# Reading a Binder Interface on Signal Peptidase I

A phenylalanine held between two prolines stands out on this face of signal peptidase I from Actinomycetes, the enzyme that trims signal peptides from exported proteins. Its aromatic ring sits in a loop, an obvious place for a binder to make contact. Nearby lie an exposed strand rich in valine and a second loop carrying leucine, proline and tryptophan.

Target sequence: MTVARVAGALLATSIAAGWWLHRRFVVVTVLGESMVPTFAHGDRVLVRRVRLARARAGDVVVAAWGVPEPGGPFPRTIEKPTPGRPSTLAPWMVKRLVAGPGDAVPEVVRPTVPDREVPPGRFLLLGDNVAASADSRVRGYAHAEYLLGVVVSRLPR

Starting minibinder, 84 residues: MEPSDLEEFYRSMYRQIREIRRRYGLDDEDDDGNLLAADDDYLFRRFLEEFGPEFDIGRLLAENGDELRRILSPRSFEELRRRA

The predicted pose of the binder on its target:
Amino acid sequence: MTVARVAGALLATSIAAGWWLHRRFVVVTVLGESMVPTFAHGDRVLVRRVRLARARAGDVVVAAWGVPEPGGPFPRTIEKPTPGRPSTLAPWMVKRLVAGPGDAVPEVVRPTVPDREVPPGRFLLLGDNVAASADSRVRGYAHAEYLLGVVVSRLPR
Amino acid sequence: MEPSDLEEFYRSMYRQIREIRRRYGLDDEDDDGNLLAADDDYLFRRFLEEFGPEFDIGRLLAENGDELRRILSPRSFEELRRRA
């Protein structure tokens, strides 16, 4: 095996690894106080991109609310975020995933949704700071296609 | 379709959130690819700070207070009430 072939293989492997890491992770800056004391305004977090099946109850996640339900107070003309891509049209948020498909609906959410257990493709979000969070207590279900990922670490500011 | 007063309030809020983001440098993503996650409560307070005086908040609360109390965080609702 020539030196050029070994060097080419090492370069290709490094590019593939870099592309894989870029696809798996995103850095998110938290704006707002809905997750105090877990995260403060201005905290930076590393997020691993995952689908709902890989998230567990208790995880802190980055997600967006889906298309508003008809007949609610929220305008339907707000464009939905593109799954897996940043969007200026609906706010990305940092919340705690408290229930996923098949989990019991928590008591604080029970008045807002009709189900006893979370349906497929849905999950429930609460902010750790009850006083400063508008979440599934009032909005009901978040939708699996608007889950960005799970927070895996806090980064230095 | 004619929106409700509450729906028009929220439509105006979402239109102006883009201006707030641009004006204060709160873009969804910076040049380094970092995503900004600004929750509804944070954006609502920024909206009230910048555009609240342009609305008749007392009338909004009189006509929609029960629904606003249900859909806003406790802190956001108190901030709205304080500005009435």

The phenylalanine is the target's Phe74, between Pro73 and Pro75. The strand runs from Phe25 to Leu31, and the second loop spans roughly Arg85 to Trp92. The starting binder lays helix 1 near both loops, pairs its own short strand with the target's strand, and places helices 2, 3 and 4 around the edges. Two salt bridges add charge pairing: the binder's Asp40 with the target's Arg139, and the binder's Arg75 with the target's Glu33.

Structures and binding changes alike are a model's predictions; none has been measured. Each variant is compared with the template, the best design so far.

## Two tyrosines, on helix 2 and helix 1

The first variant is Tyr42Asn. In the template, the binder's Tyr42, on helix 2, packs against the target's Leu31, Gly32 and His41. With the swap, predicted binding is much weaker, and the template stays. The model no longer places Asn42 with any confidence. Asparagine is smaller and more polar than tyrosine, so it probably cannot cover the same surface.

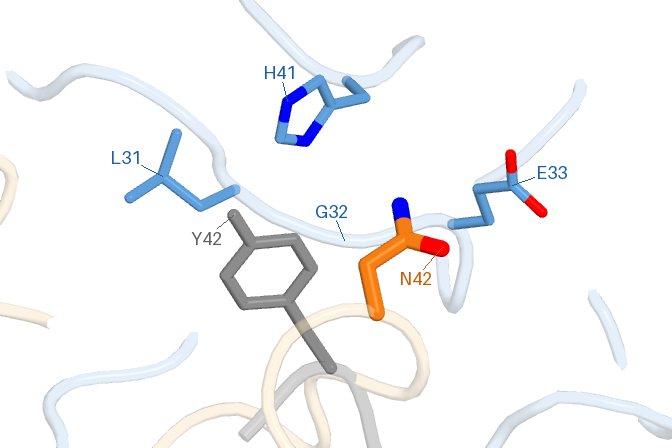
Tyr42Asn laid onto the earlier design's pose, near target residues Leu31, Gly32, Glu33 and His41; the old side chain is gray, the new one orange and the target's residues blue. Dashes in these pictures mark polar contacts in a single prediction; the description keeps to bonds found in a majority of the models.

Next comes Tyr10Lys, on helix 1. The binder's Tyr10 rests on the target's Phe74. Predicted binding is weaker, and the swap is dropped. Lys10 makes only slight contact with the target's Pro73. Elsewhere, the binder's Asp39 gains a hydrogen bond to the backbone of the target's Ser34, while the binder's Asn34 loses its contact with Val27. The likely reason is that lysine has neither the ring nor the hydroxyl that tyrosine offers this loop.

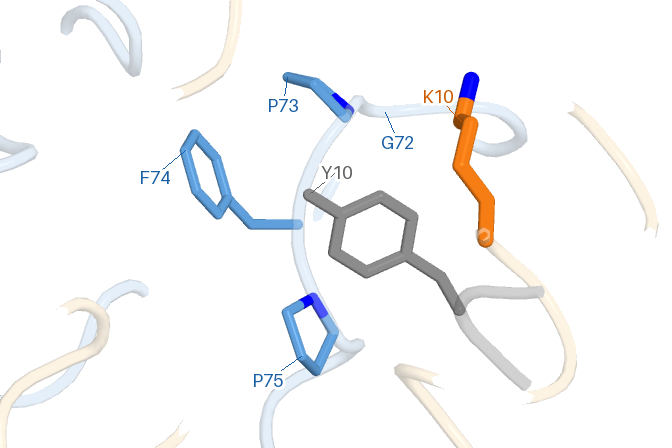
Tyr10Lys, with target residues Gly72, Pro73, Phe74 and Pro75.

## The loop, the strand and the end of helix 3

A combined variant carries Asp32Pro + Gly33Phe + Ile71Ala. The binder's Asp32 and Gly33 lie in the loop before its strand and have no steady target contact. Its Ile71, on helix 3, packs on the target's Pro73 and Phe74. Predicted binding is stronger, so all three swaps enter the template. Pro32 now touches the target's His22, and Phe33 packs on Val26 and Val27. Ala71 keeps only Pro73. The binder's Ile17 gains Leu89, while its Asn34 and Leu43 lose Val27 and Pro91. New hydrophobic contact from the loop may account for the gain, but the swaps came together and the credit cannot be divided.

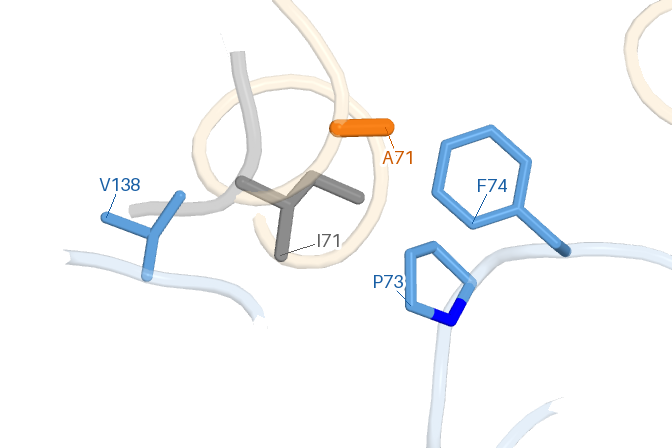
Ile71Ala, with target residues Pro73, Phe74 and Val138.

Leu35Asn changes the binder's strand. Leu35 forms backbone hydrogen bonds with the target's Val27 and Thr29, and its side chain packs on Val28, Pro86, Thr88 and Trp92. The swap gives weaker predicted binding and is not kept. Asn35 retains the backbone bond with Thr29 but loses the one with Val27, along with contact to Thr88 and Trp92. It still touches Val26, Val28 and Pro86. A polar amide is probably a poor match for so hydrophobic a setting.

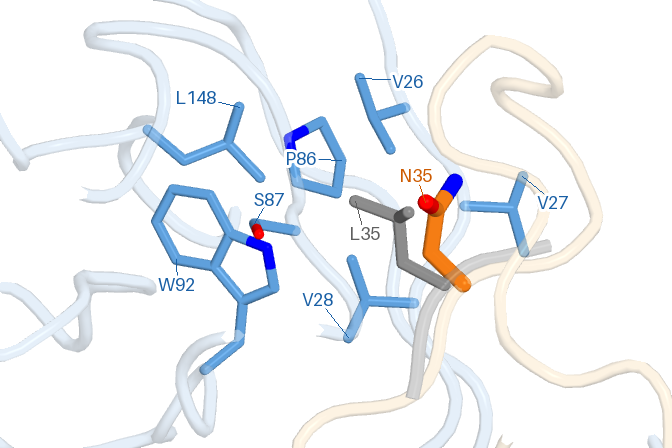
Leu35Asn, with target residues Val26, Val27, Val28, Pro86, Ser87, Trp92 and Leu148.

One position along, the variant is Leu36Pro. The binder's Leu36 packs on the target's Thr29 and Leu31. Here the predicted loss of binding is large, and the template is unchanged. Pro36 has no reliable placement against the target. Proline is rigid and lacks the backbone N–H of other residues, which probably makes it a poor fit within a strand.

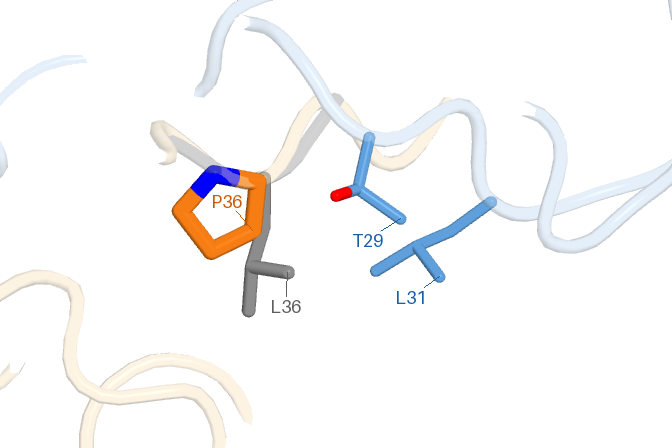
Leu36Pro, with target residues Thr29 and Leu31.

Leu72Lys sits in the loop after the binder's helix 3, where Leu72 makes only slight contact with the target's Ala134. Predicted binding is much weaker, and the swap goes no further. The model gives no dependable position for Lys72. So small a contact does not explain so large a drop, and the interface offers no clearer reason.

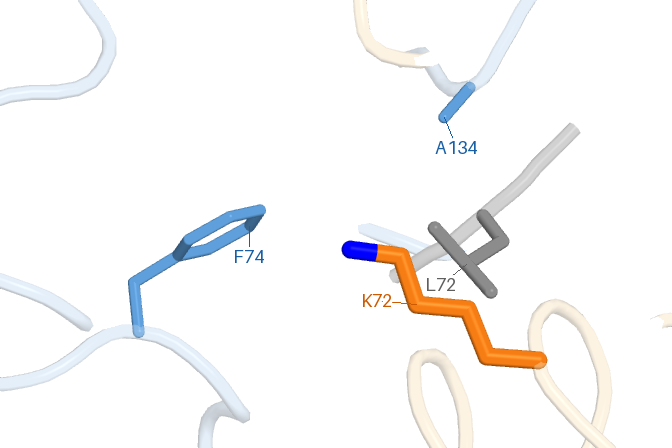
Leu72Lys laid onto the earlier design's pose, near target residues Phe74 and Ala134.

The next variant returns to the binder's strand with Leu36Val. As before, Leu36 touches the target's Thr29 and Leu31. This time the model predicts stronger binding, and Val36 joins the template. Val36 keeps Leu31 but gives up Thr29. Meanwhile the binder's Arg18 gains contact with Leu89, and its Asp41 with Ala132. Valine is smaller yet still hydrophobic, which may suit this position.

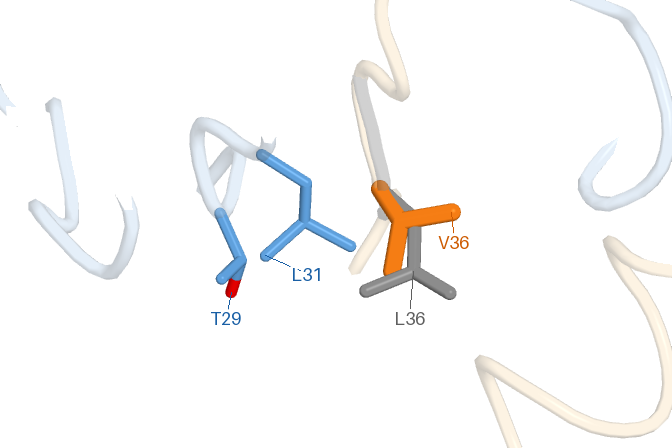
Leu36Val, with target residues Thr29 and Leu31.

Another combined variant is Arg21His + Asn34Asp + Pro74Phe, spread over helix 1, the strand and helix 4. The binder's Arg21 packs on the target's Thr88, its Asn34 lightly touches Val26, Val27 and Thr88, and its Pro74 packs on Ala131. Together the swaps make predicted binding much weaker, and none is kept. None of the new side chains settles into a trustworthy position. Asp34 would put a charge near two valines, but nothing here separates its effect from the other two.

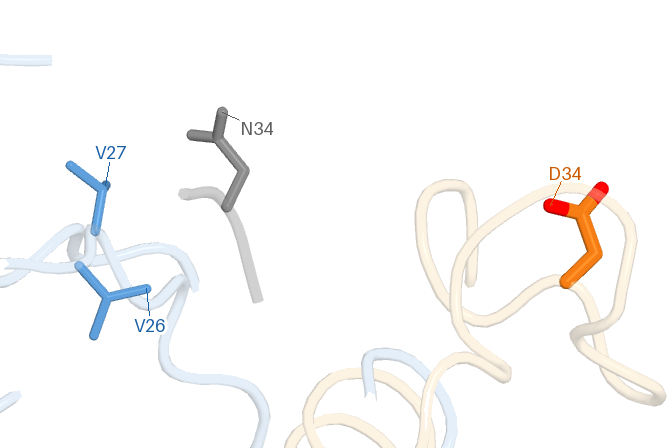
Asn34Asp laid onto the earlier design's pose, near target residues Val26 and Val27.

## Helix 1, helix 2 and the neighboring loop

Ile17Leu is a subtle swap on helix 1, replacing one hydrophobic side chain with another of the same size. The binder's Ile17 packs on the target's Leu89 and Pro91. Predicted binding is weaker, so isoleucine stays in the template. Leu17 holds on to Pro91 but loses Leu89, and the backbone of the binder's Glu29 loses its hydrogen bond to Thr88. Since size and polarity barely change, the shape of the side chain probably matters.

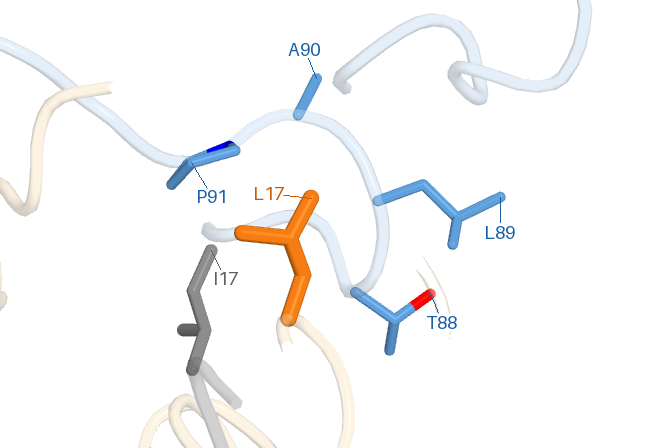
Ile17Leu, with target residues Thr88, Leu89, Ala90 and Pro91.

Helix 2 is tested again with Tyr42His. The binder's Tyr42 still packs on the target's Leu31, Gly32 and His41. The model predicts weaker binding, and tyrosine remains. His42 reaches only Leu31. Two hydrogen bonds made by the binder's backbone also vanish: Glu29 to Thr88, and Ala71 to Arg139. Histidine keeps an aromatic ring, but it is smaller and more polar than tyrosine, and probably covers too little.

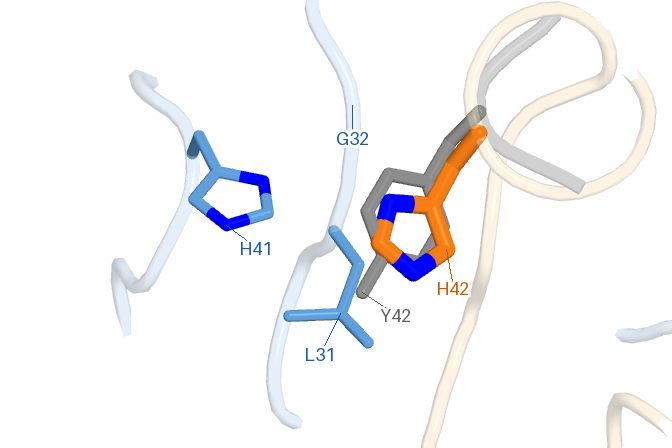
Tyr42His, with target residues Leu31, Gly32 and His41.

Tyr14Pro puts a proline in helix 1. The binder's Tyr14 packs on the target's Phe74 and Pro91. Predicted binding is stronger, and Pro14 becomes part of the template. The new residue packs on Leu89, and its helix neighbors gain contacts too: Met13 with Pro91, Ile17 with Ala90 and Ile20 with Leu31. In exchange, the binder's Asp39 loses its hydrogen bond to Ser34, and Asp41 loses Ala132. A compact, nonpolar side chain may suit Leu89 well. Proline often disturbs helices, though, so this gain deserves some caution.

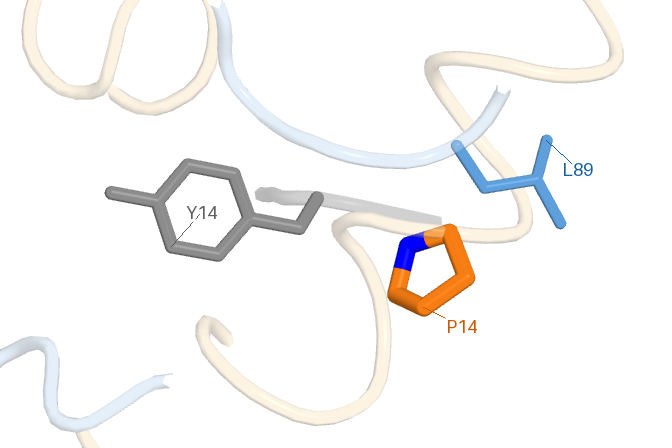
Tyr14Pro, with the old binder laid onto the new pose, near target residue Leu89.

Asp30Asn lies in the loop that follows helix 1. The backbone of the binder's Asp30 makes a hydrogen bond to the target's Arg85. Predicted binding is essentially unchanged, and the template keeps aspartate. Asn30 has no lasting contact with the target, while the binder's Asp41 and Ser73 each gain Ala134. The lost bond came from the backbone, so the side chain's negative charge probably matters little here.

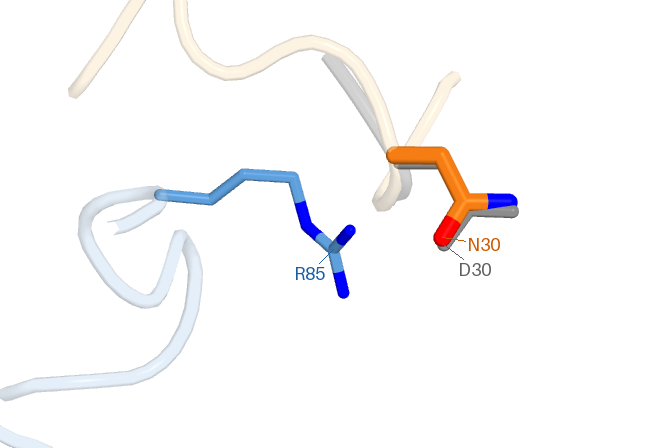
Asp30Asn, with target residue Arg85.

Tyr10Phe removes a single hydroxyl from helix 1. The binder's Tyr10 now packs on the target's Phe74, Pro75 and Arg76. Predicted binding is much weaker, and tyrosine stays. Phe10 still packs on Phe74 and Pro75 but no longer on Arg76. The ring alone is evidently not enough in the model, and the polar hydroxyl probably contributes. Even so, one lost contact seems too little to explain the size of the drop.

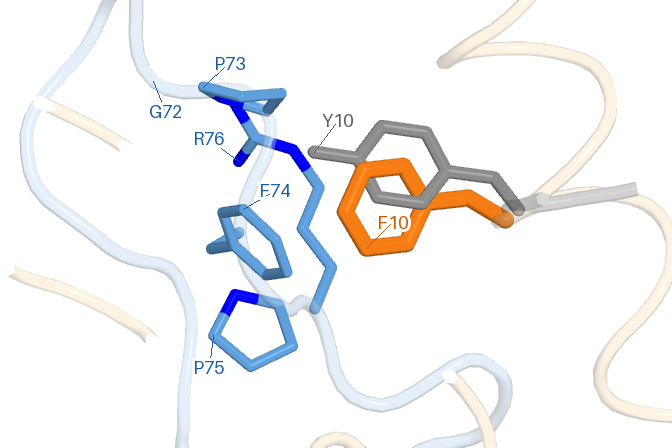
Tyr10Phe, with target residues Gly72, Pro73, Phe74, Pro75 and Arg76.

Ile17Lys places a charge on helix 1, where the binder's Ile17 packs on the target's Leu89, Ala90 and Pro91. The computed result is much weaker binding, and the template stands. Lys17 has no well-defined place at the interface. A positive charge is probably unwelcome among these three hydrophobic residues.

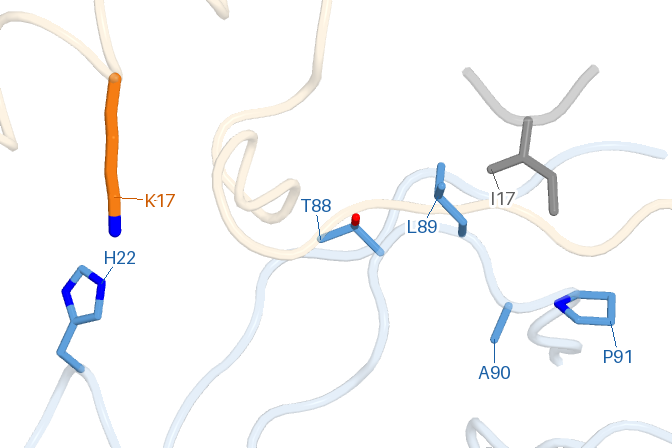
Ile17Lys laid onto the earlier design's pose, near target residues His22, Thr88, Leu89, Ala90 and Pro91.

Next to it is Arg18Thr. The binder's Arg18 packs on the target's Leu89. Predicted binding falls sharply, and the swap is left out. Thr18 has no steady contact with the target, and the neighboring Ile17 loses Ala90. Threonine is much shorter than arginine, so it probably cannot reach Leu89.

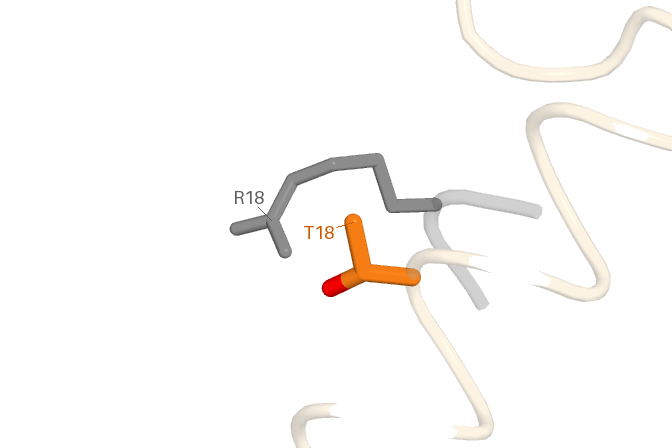
Arg18Thr, with the old binder laid onto the new pose and no target residue close enough to be drawn.

Pro32Asp restores the starting residue in the binder's loop, leaving the rest of the template as it is. Pro32 packs on the target's Arg85. Predicted binding is much weaker, and proline is retained. Asp32 finds no convincing position. Opposite charges would be expected to favor aspartate near Arg85, so charge does not explain the result; losing proline's nonpolar contact may be part of it.

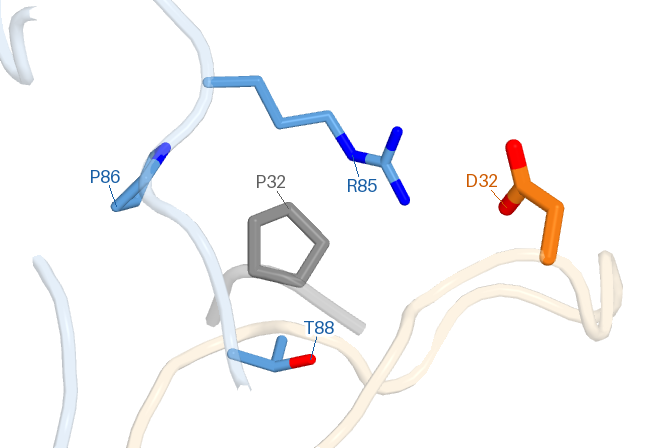
Pro32Asp laid onto the earlier design's pose, near target residues Arg85, Pro86 and Thr88.

On the strand, the variant is Val36Pro. The binder's Val36 makes only light contact with the target's Val28, Thr29, Ala90 and Trp92. The model again predicts much weaker binding, and valine stays. Pro36 cannot be placed with confidence. As with Leu36Pro, the likely problem is proline's poor fit within a strand, more than the loss of such light contacts.

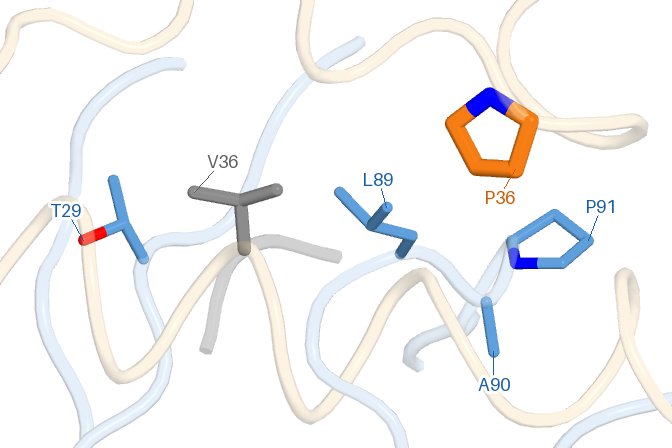
Val36Pro laid onto the earlier design's pose, near target residues Thr29, Leu89, Ala90 and Pro91.

Phe9Glu changes a helix 1 residue that has no steady contact with the target. Predicted binding is nonetheless much weaker, and the swap is rejected. Glu9 does not touch the target either. The binder's Asn64 gains Pro73, and its Ile20 loses Leu31. These small shifts hardly explain the drop; exchanging a hydrophobic ring for a charge may disturb the binder itself.

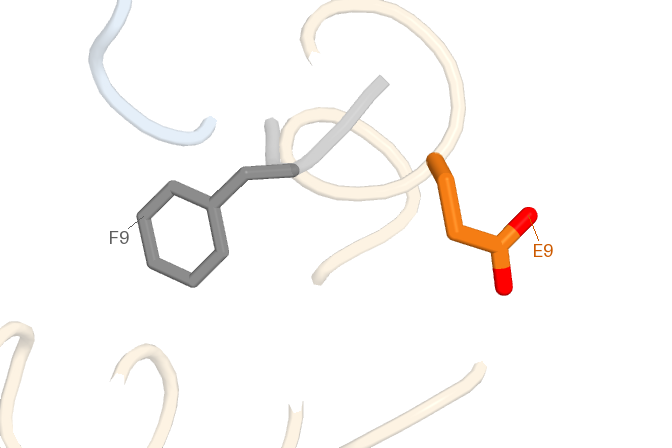
Phe9Glu, with the old binder laid onto the new pose and no target residue close enough to be drawn.

## The assembled interface

The best design is the template carrying Tyr14Pro, Asp32Pro, Gly33Phe, Leu36Val and Ile71Ala. Its predicted binding is much stronger than that of the starting design, and the model is confident of its interface.

Final design: MEPSDLEEFYRSMPRQIREIRRRYGLDDEDDPFNLVAADDDYLFRRFLEEFGPEFDIGRLLAENGDELRRALSPRSFEELRRRA

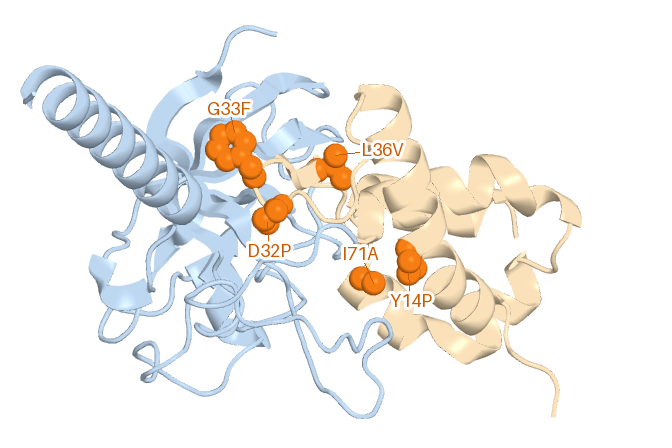
The whole final complex, with the target pale blue, the binder pale orange and the side chains that differ from the start shown as orange spheres.

## What this target wants from a binder

Around the target's Phe74, the predictions favor tyrosine at binder position 10. Lysine and phenylalanine both weaken predicted binding, so ring and hydroxyl both appear to count. Tyrosine is also favored at position 42, over Leu31, Gly32 and His41, where asparagine and histidine both fall short.

Along Leu89 to Pro91, helix 1 does best with isoleucine at 17; leucine costs something and lysine much more. Arginine at 18 is better than short threonine, and proline at 14 improves on tyrosine.

Against the target's exposed strand, the binder's own strand supplies backbone hydrogen bonds through Leu35 and Ala37. Position 35 favors a hydrophobic side chain over asparagine. Position 36 favors valine over leucine, and proline there is best avoided in either context. In the preceding loop, Pro32 is supported by the poor result on restoring aspartate. Phe33 and Ala71 arrived with it, and their separate contributions remain unknown.

The predicted salt bridges from the binder's Asp39 to Lys95, Asp40 to Arg139 and Arg75 to Glu33 look worth keeping, though no variant tests them. Charge is risky on the hydrophobic patch, and also at positions 9 and 72, which barely meet the target or do not meet it at all. A residue's contacts, then, are a guide to its importance, but not the whole of it.